# Nanobody substitutions against HypA

The target is the bacterial hydrogenase nickel incorporation protein HypA.

Target sequence: MHDLHEADKILKVVLAKAEENNLKQVDQIEIKLGQIEEHGEIINPDNLAFNIRNLAKGTIAADAEINIVEIGGDIWELVSIEGI

Starting nanobody, numbered sequentially rather than by an antibody scheme: QVQLVETGGGLVQPGGSLRLSCTASGFKFRISDMNWVRQAPGKGLEWLSGILFIEGETYYVDSVKGRFTISRDNAKNTLYLQMNSLQPDDTAVYFCARDAILSSRPFGDFDYWGQGTQVTVSS

A model of the two together, with the target as the first chain:
């Protein structure tokens, strides 16, 4: 899977932010995704969401809705998380 | 109350070294992306370096790469900047700053700033 490295980083950031906000469950994740290259290919938003979802199994983010908005630049941003 | 307090500035001769420290309180330092920014006399702000929460990845502007080293000690809630081979052009007030959001690189939108520490490089 080509996008696992960035997906792993994003999930770690999500879980750290959930801990900071004392969330017991993450229901929504909002990400802005630029043109990030991994293994010579630009990361596809659908593949990124798929990989985050698979990595999130067994965590408080396992059932989160993942919304990705494409932006310019070679960066991703964690815009927000929501949950209880 | 959030506080960032820089220390370690001073007067140094060209070619010299200084180590700046930034002690944080009032937020979870470990899960923050932290940065050093400077402002030379009569000039705007210049981002110098950042260190991410994720894997402690570090980033530098080209003009300081190889001379400055950013690091952090999460147990002490302290950010560091080791500055070597200082030149007169490095004279500035140096600030530490926290990124407002977490991202894949230093984001560059800072929500908390220190008061700054003066560095003067002069013969």
């Amino acid at each position: 899977m080509h996008d696992l490295h960035e997906a792993d980083k994003i999930l770690k950031v999500v879980l750290a932010k959930a801990e900071e906000n004392n969330l017991k469950q993450v229901d929504q994740i909002e990400i802005k995704l630029g043109q990030i290259e991994e293994h010579g290919e630009i990361i596809n938003p659908d593949n990124l969401a798929f990989n985050i979802r698979n990595l999130a199994k067994g965590t408080i983010a396992a059932d989160a809705e993942i919304n990705i908005v494409e932006i310019g630049g070679d960066i991703w941003e964690l815009v927000s998380i929501e949950g209880i | 109350q959030v506080q960032l307090v820089e220390t370690g500035g001073g007067l140094v001769q060209p070619g010299g070294s200084l180590r700046l420290s930034c002690t944080a309180s009032g937020f979870k330092f470990r899960i923050s992306d932290m940065n050093w920014v400077r402002q030379a006399p009569g000039k705007g702000l210049e981002w110098l370096s950042g260190i991410l929460f994720i894997e402690g990845e570090t980033y530098y502007v080209d003009s300081v790469k190889g001379r400055f080293t950013i690091s952090r000690d999460n147990a002490k809630n302290t950010l560091y900047l080791q500055m070597n081979s200082l030149q007169p052009d490095d004279t500035a007030v140096y600030f530490c700053a926290r990124d407002a959001i977490l991202s894949s690189r230093p984001f560059g939108d800072f929500d908390y700033w220190g008061q700054g520490t003066q560095v003067t490089v002069s013969s």

All structures and binding effects described here are computed, and none has been measured.

## 1. R98N and L102W

This pair of CDR3 substitutions is predicted to be damaging, so the starting design remains the current lead. Nanobody Arg98 only grazes target Glu20, whereas Leu102 rests against target Val13 and Lys17 and shares a backbone hydrogen bond with target Leu78. The variant cannot be placed reliably on HypA. Tryptophan may be too bulky for this site between helix and strand, but its effect cannot be separated from that of R98N.

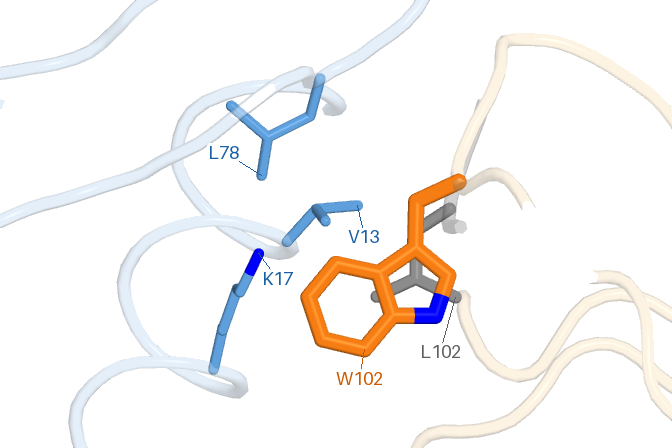
L102W is shown with the old side chain in gray, the new one in orange, and target Val13, Lys17 and Leu78 in blue. These views use one predicted model apiece and draw its polar contacts as dashes; the description keeps to bonds found in a majority of the models.

## 2. L102H

On its own, L102H is computed to be strongly unfavorable and is discarded. No dependable binding geometry emerges, so the new contacts are unknown. Histidine and tryptophan both replace a branched aliphatic group with a flat ring bearing polar nitrogen, which suggests that the surface around target Val13 prefers the shape and nonpolar character of leucine.

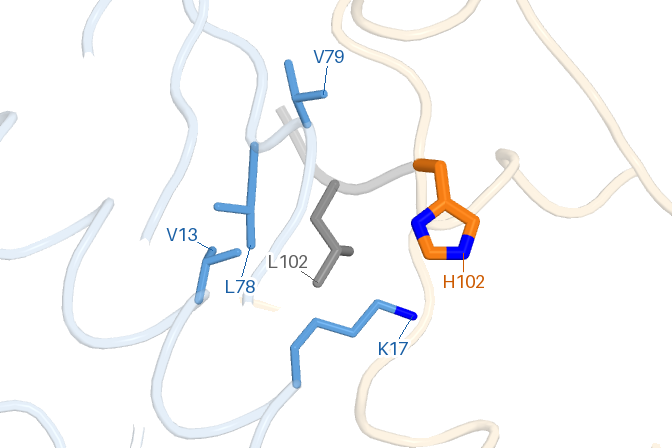
The L102H variant is overlaid on the earlier design's pose, beside target Val13, Lys17, Leu78 and Val79.

## 3. S103K and S104T

Replacing both CDR3 serines gives a design that is far inferior by the score, and the serines stay. In the current lead, Ser103 lies against target Ile75 and Glu77, while Ser104 contacts target Trp76 and hydrogen bonds to its backbone. The variant's placement is uncertain. Larger side chains plausibly disturb this close approach to the target strand, although either substitution could be responsible.

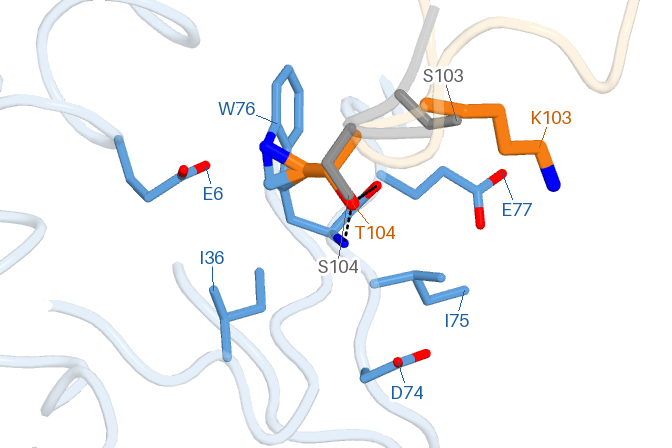
S103K and S104T are shown with nearby target residues, including Ile75, Trp76 and Glu77.

## 4. I54V and D99S

Together these substitutions are predicted to be advantageous, and the variant becomes the current lead. In CDR2, the smaller Val54 keeps the contacts that isoleucine makes with target Lys9, Lys12 and Val13. Position 99 in CDR3 has no persistent partner on HypA before or after. Elsewhere, nanobody Arg105 gains contact with target Ile75, and nanobody Phe107 loses contact with target Glu77. These shifts do not reveal which substitution supplies the gain.

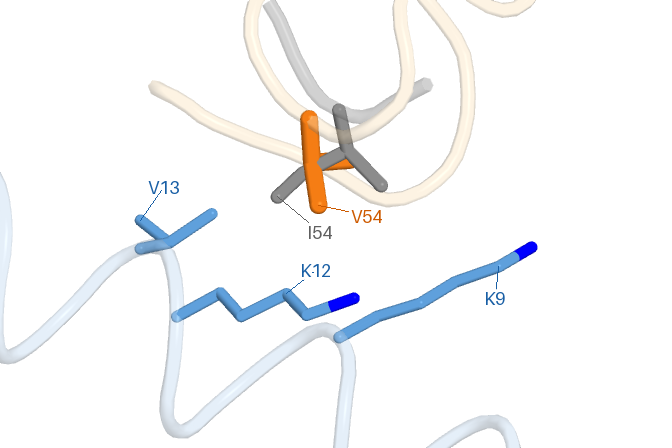
I54V is shown against target Lys9, Lys12 and Val13.

## 5. D109E

D109E is predicted to be tolerated, without benefit, and is not retained. It lengthens a CDR3 side chain while preserving its charge, and neither version engages HypA consistently.

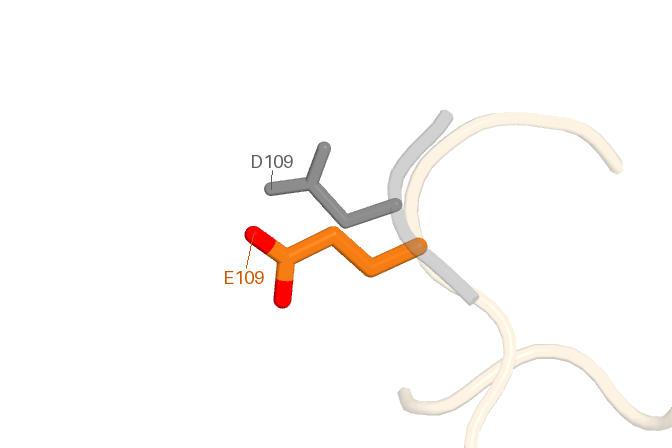
D109E is shown with no target residue close enough to draw.

## 6. R30S and I101L

The double substitution is computed to be neutral and is set aside. In this comparison, neither arginine nor serine at CDR1 position 30 holds a target contact. In CDR3, Leu101 skims target Glu77 and Leu78 just as isoleucine does, so the altered branching probably matters little.

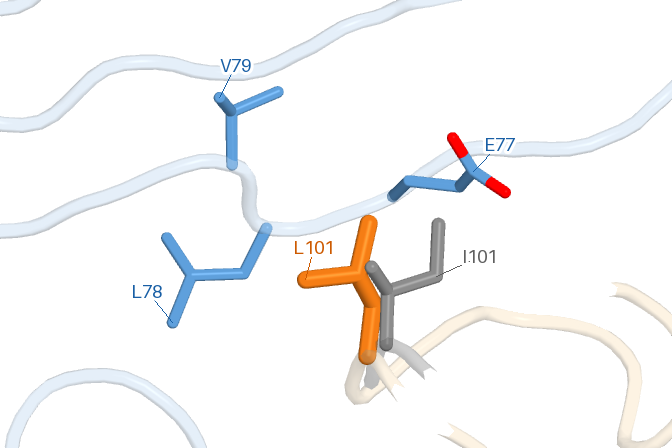
I101L is shown near target Glu77, Leu78 and Val79.

## 7. G56N

By the score, G56N is level with the current lead, which stays unchanged. Neither glycine nor asparagine at this CDR2 position makes a lasting contact with HypA.

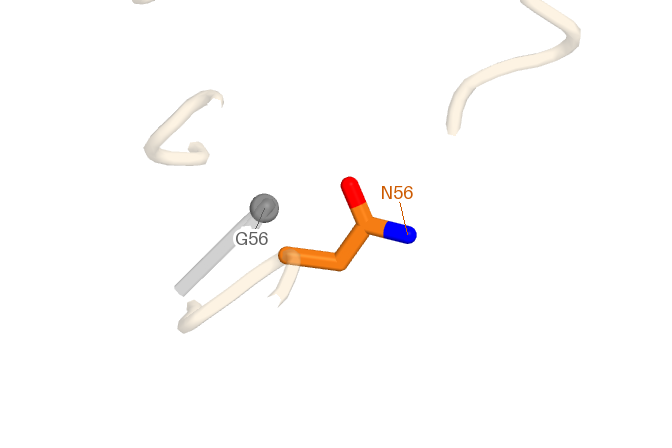
G56N is shown with no target residue in drawing range.

## 8. I31Y

This CDR1 substitution is predicted to be tolerated but is not carried forward. Nanobody Ile31 sits against Ala16 and Glu20 of the target helix. Tyrosine keeps the Ala16 contact and trades Glu20 for target Glu19, to which it also hydrogen bonds. The new interactions may simply offset the lost one.

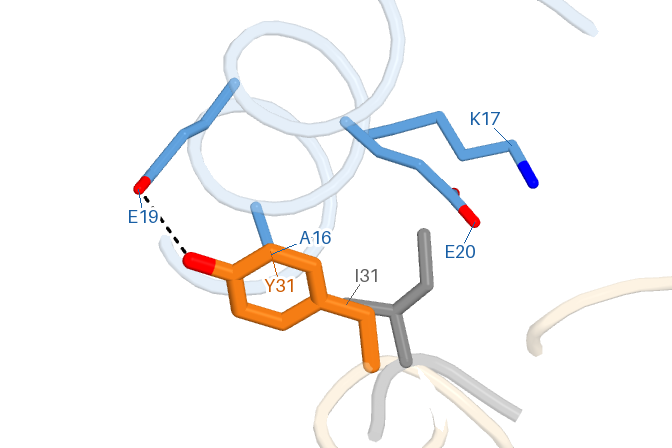
I31Y is shown beside target Ala16, Lys17, Glu19 and Glu20.

## 9. F53Y and I101Y

The two tyrosines leave the computed outcome about the same, and neither is kept. In CDR2, Tyr53 covers target Val13 and Ala16 as phenylalanine does, consistent with the shared ring providing the packing. Nanobody Tyr101 meets target Val79 in place of glancing contacts with Glu77 and Leu78. A close approach of like charges, nanobody Glu55 and target Asp8, also disappears.

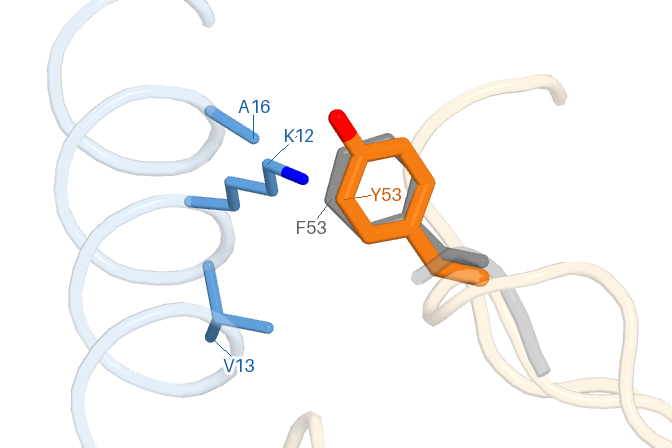
F53Y is shown with target Lys12, Val13 and Ala16.

## 10. F53A and E55G

Truncating both CDR2 side chains is computed to be unfavorable, and the current lead stands. Ala53 no longer reaches target Val13 and Ala16. Gly55 gives up the glutamate's hydrogen bond to target His5 and its salt bridge with target Lys12. These losses apparently outweigh any relief of repulsion from target Asp8, though the share of each substitution is unresolved.

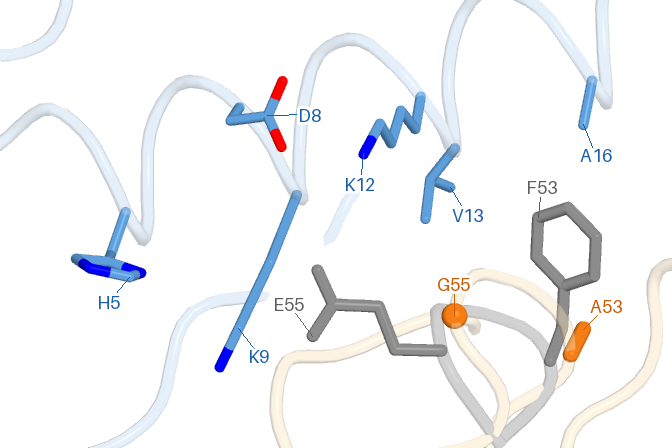
F53A and E55G are shown with target His5, Asp8, Lys9, Lys12, Val13 and Ala16.

## 11. F53I

F53I is inferior by the score and is dropped. Isoleucine retains the contact with target Val13 but misses Ala16, and neighboring Val54 loses target Lys9. Nanobody Leu102 gains packing against target Leu78, and nanobody Glu55 no longer sits close to target Asp8, yet these changes do not compensate. Hydrophobicity alone seems insufficient at position 53, where a broad ring can span adjacent turns of the helix.

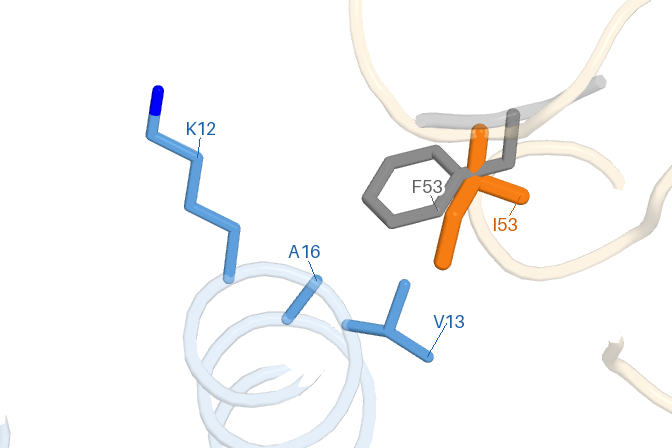
F53I is shown beside target Lys12, Val13 and Ala16.

## 12. R30K

R30K is predicted to be neutral, and arginine stays. The substitution preserves the positive charge in CDR1, and neither side chain settles on a target partner in this comparison.

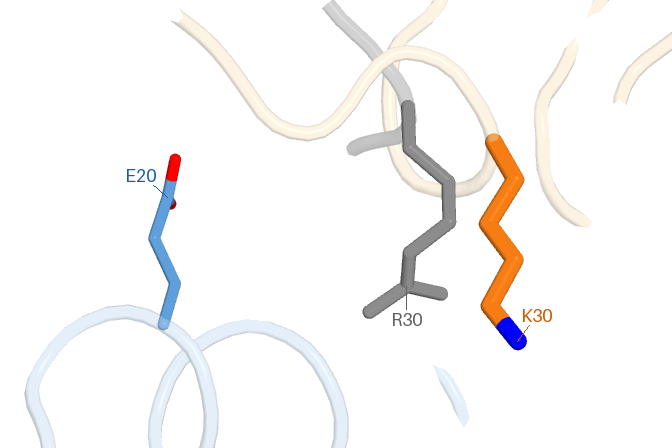
R30K is shown near target Glu20.

## 13. V54Q

Glutamine at position 54 is predicted to be damaging and is not adopted. It still lies along target Lys9 and Lys12 but loses the contact that valine makes with target Val13. A polar amide probably suits this patch of valine and lysine hydrocarbon less well than valine or isoleucine does. The like-charge approach between nanobody Glu55 and target Asp8 again disappears without a net gain.

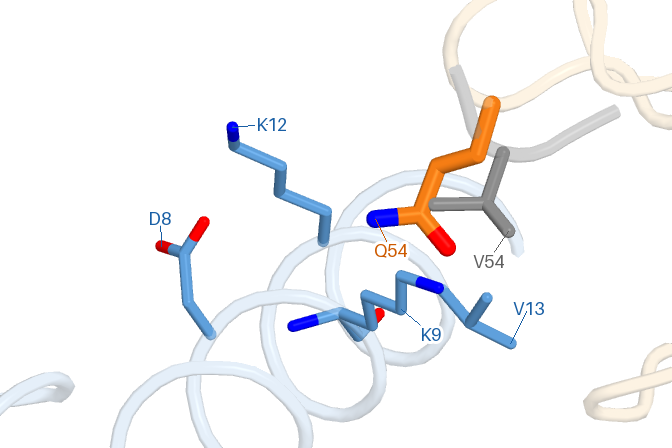
V54Q is shown with target Asp8, Lys9, Lys12 and Val13.

## 14. F107E

F107E is computed to be favorable and joins I54V and D99S in the current lead. Phe107 in CDR3 has lacked a stable target contact since step 4, and glutamate forms none either. The contacts therefore do not explain the gain, although an indirect effect on loop conformation or overall charge is possible.

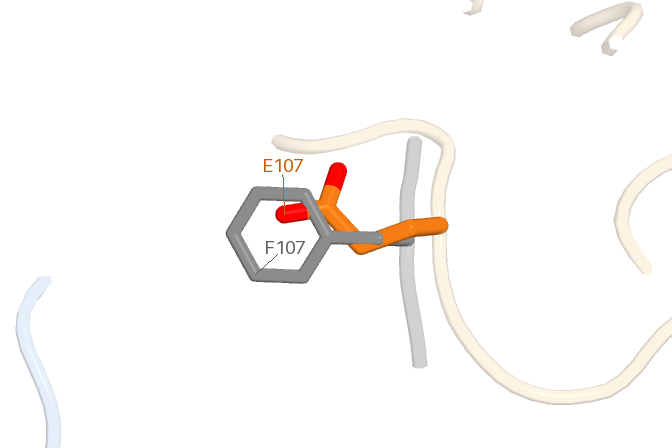
F107E is shown with no target residue near enough to include.

## 15. G56N

Added to the lead that carries F107E, G56N is superior by the score and is retained. Position 56 still has no regular partner on HypA. Elsewhere, nanobody Leu102 gains packing against target Lys17, while nanobody Glu55 loses packing against target Lys9. Replacing glycine might restrict CDR2 flexibility, but the same substitution is neutral in step 7, so any such benefit appears to depend on the sequence background.

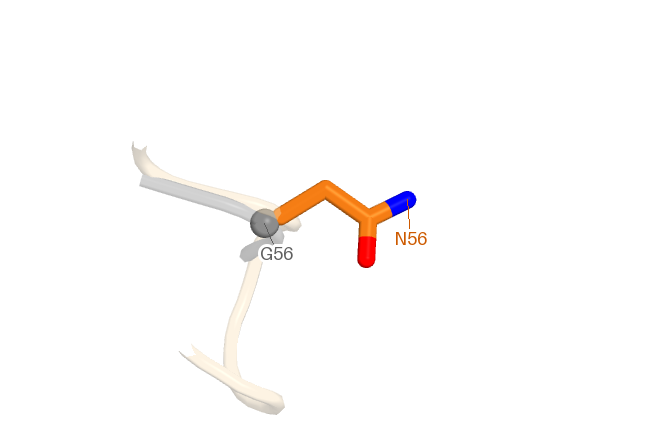
G56N is shown without target residues, as none lies close enough.

## 16. F53I

In this background, F53I is predicted to be severely damaging, and phenylalanine stays. Isoleucine again reaches target Val13 but not Ala16, and this time nanobody Val54 loses target Lys12. A salt bridge gained between nanobody Arg105 and target Asp74 does not rescue the design. Together with step 11, this suggests that the aromatic ring also helps seat its neighbor on the helix.

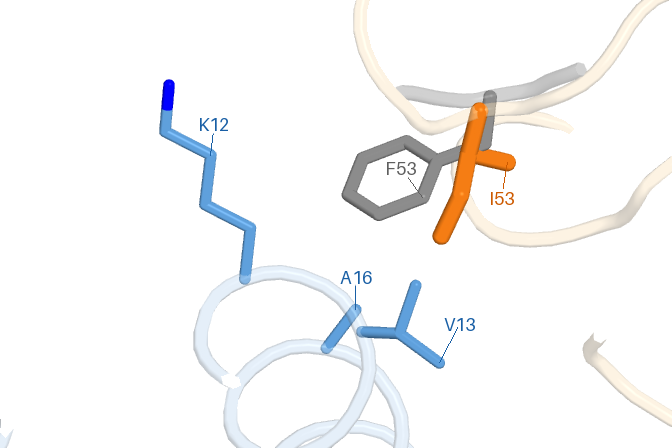
F53I is shown against target Lys12, Val13 and Ala16.

## Final design and interface preferences

The best design overall is that of step 15, carrying I54V, G56N, D99S and F107E. By the score, it is far superior to the starting nanobody, and its interface is modelled with confidence.

Final sequence: QVQLVETGGGLVQPGGSLRLSCTASGFKFRISDMNWVRQAPGKGLEWLSGILFVENETYYVDSVKGRFTISRDNAKNTLYLQMNSLQPDDTAVYFCARSAILSSRPEGDFDYWGQGTQVTVSS

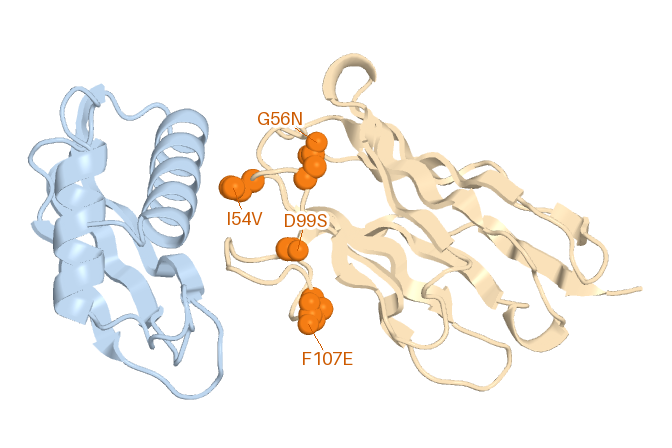
The final complex is shown with HypA in pale blue, the nanobody in pale orange, and side chains that differ from the start as orange spheres.

The predictions favor a binder that covers the HypA helix around Val13 and Ala16 with nonpolar side chains while pairing its CDR3 backbone with target Trp76 and Leu78. On the nanobody, this means an aromatic ring at 53, a branched aliphatic residue such as valine at 54, leucine at 102, and the small serines at 103 and 104. Polar contacts surround this core in the final model. Nanobody Arg30, Glu57 and Arg98 form salt bridges with target Glu19, Lys9 and Glu20, respectively, and nanobody Glu55 hydrogen bonds to target His5. Their individual value is less certain, and the Arg30 bridge appears only in some models.

Nanobody positions 30, 31, 101 and 109 accept the replacements tried, and the gains traceable to single substitutions, F107E and then G56N, arise away from direct contact. The predictions disfavor isoleucine at 53, glutamine at 54 and histidine at 102. They also argue against truncating 53 and 55 together, enlarging both serines, and combining tryptophan at 102 with asparagine at 98.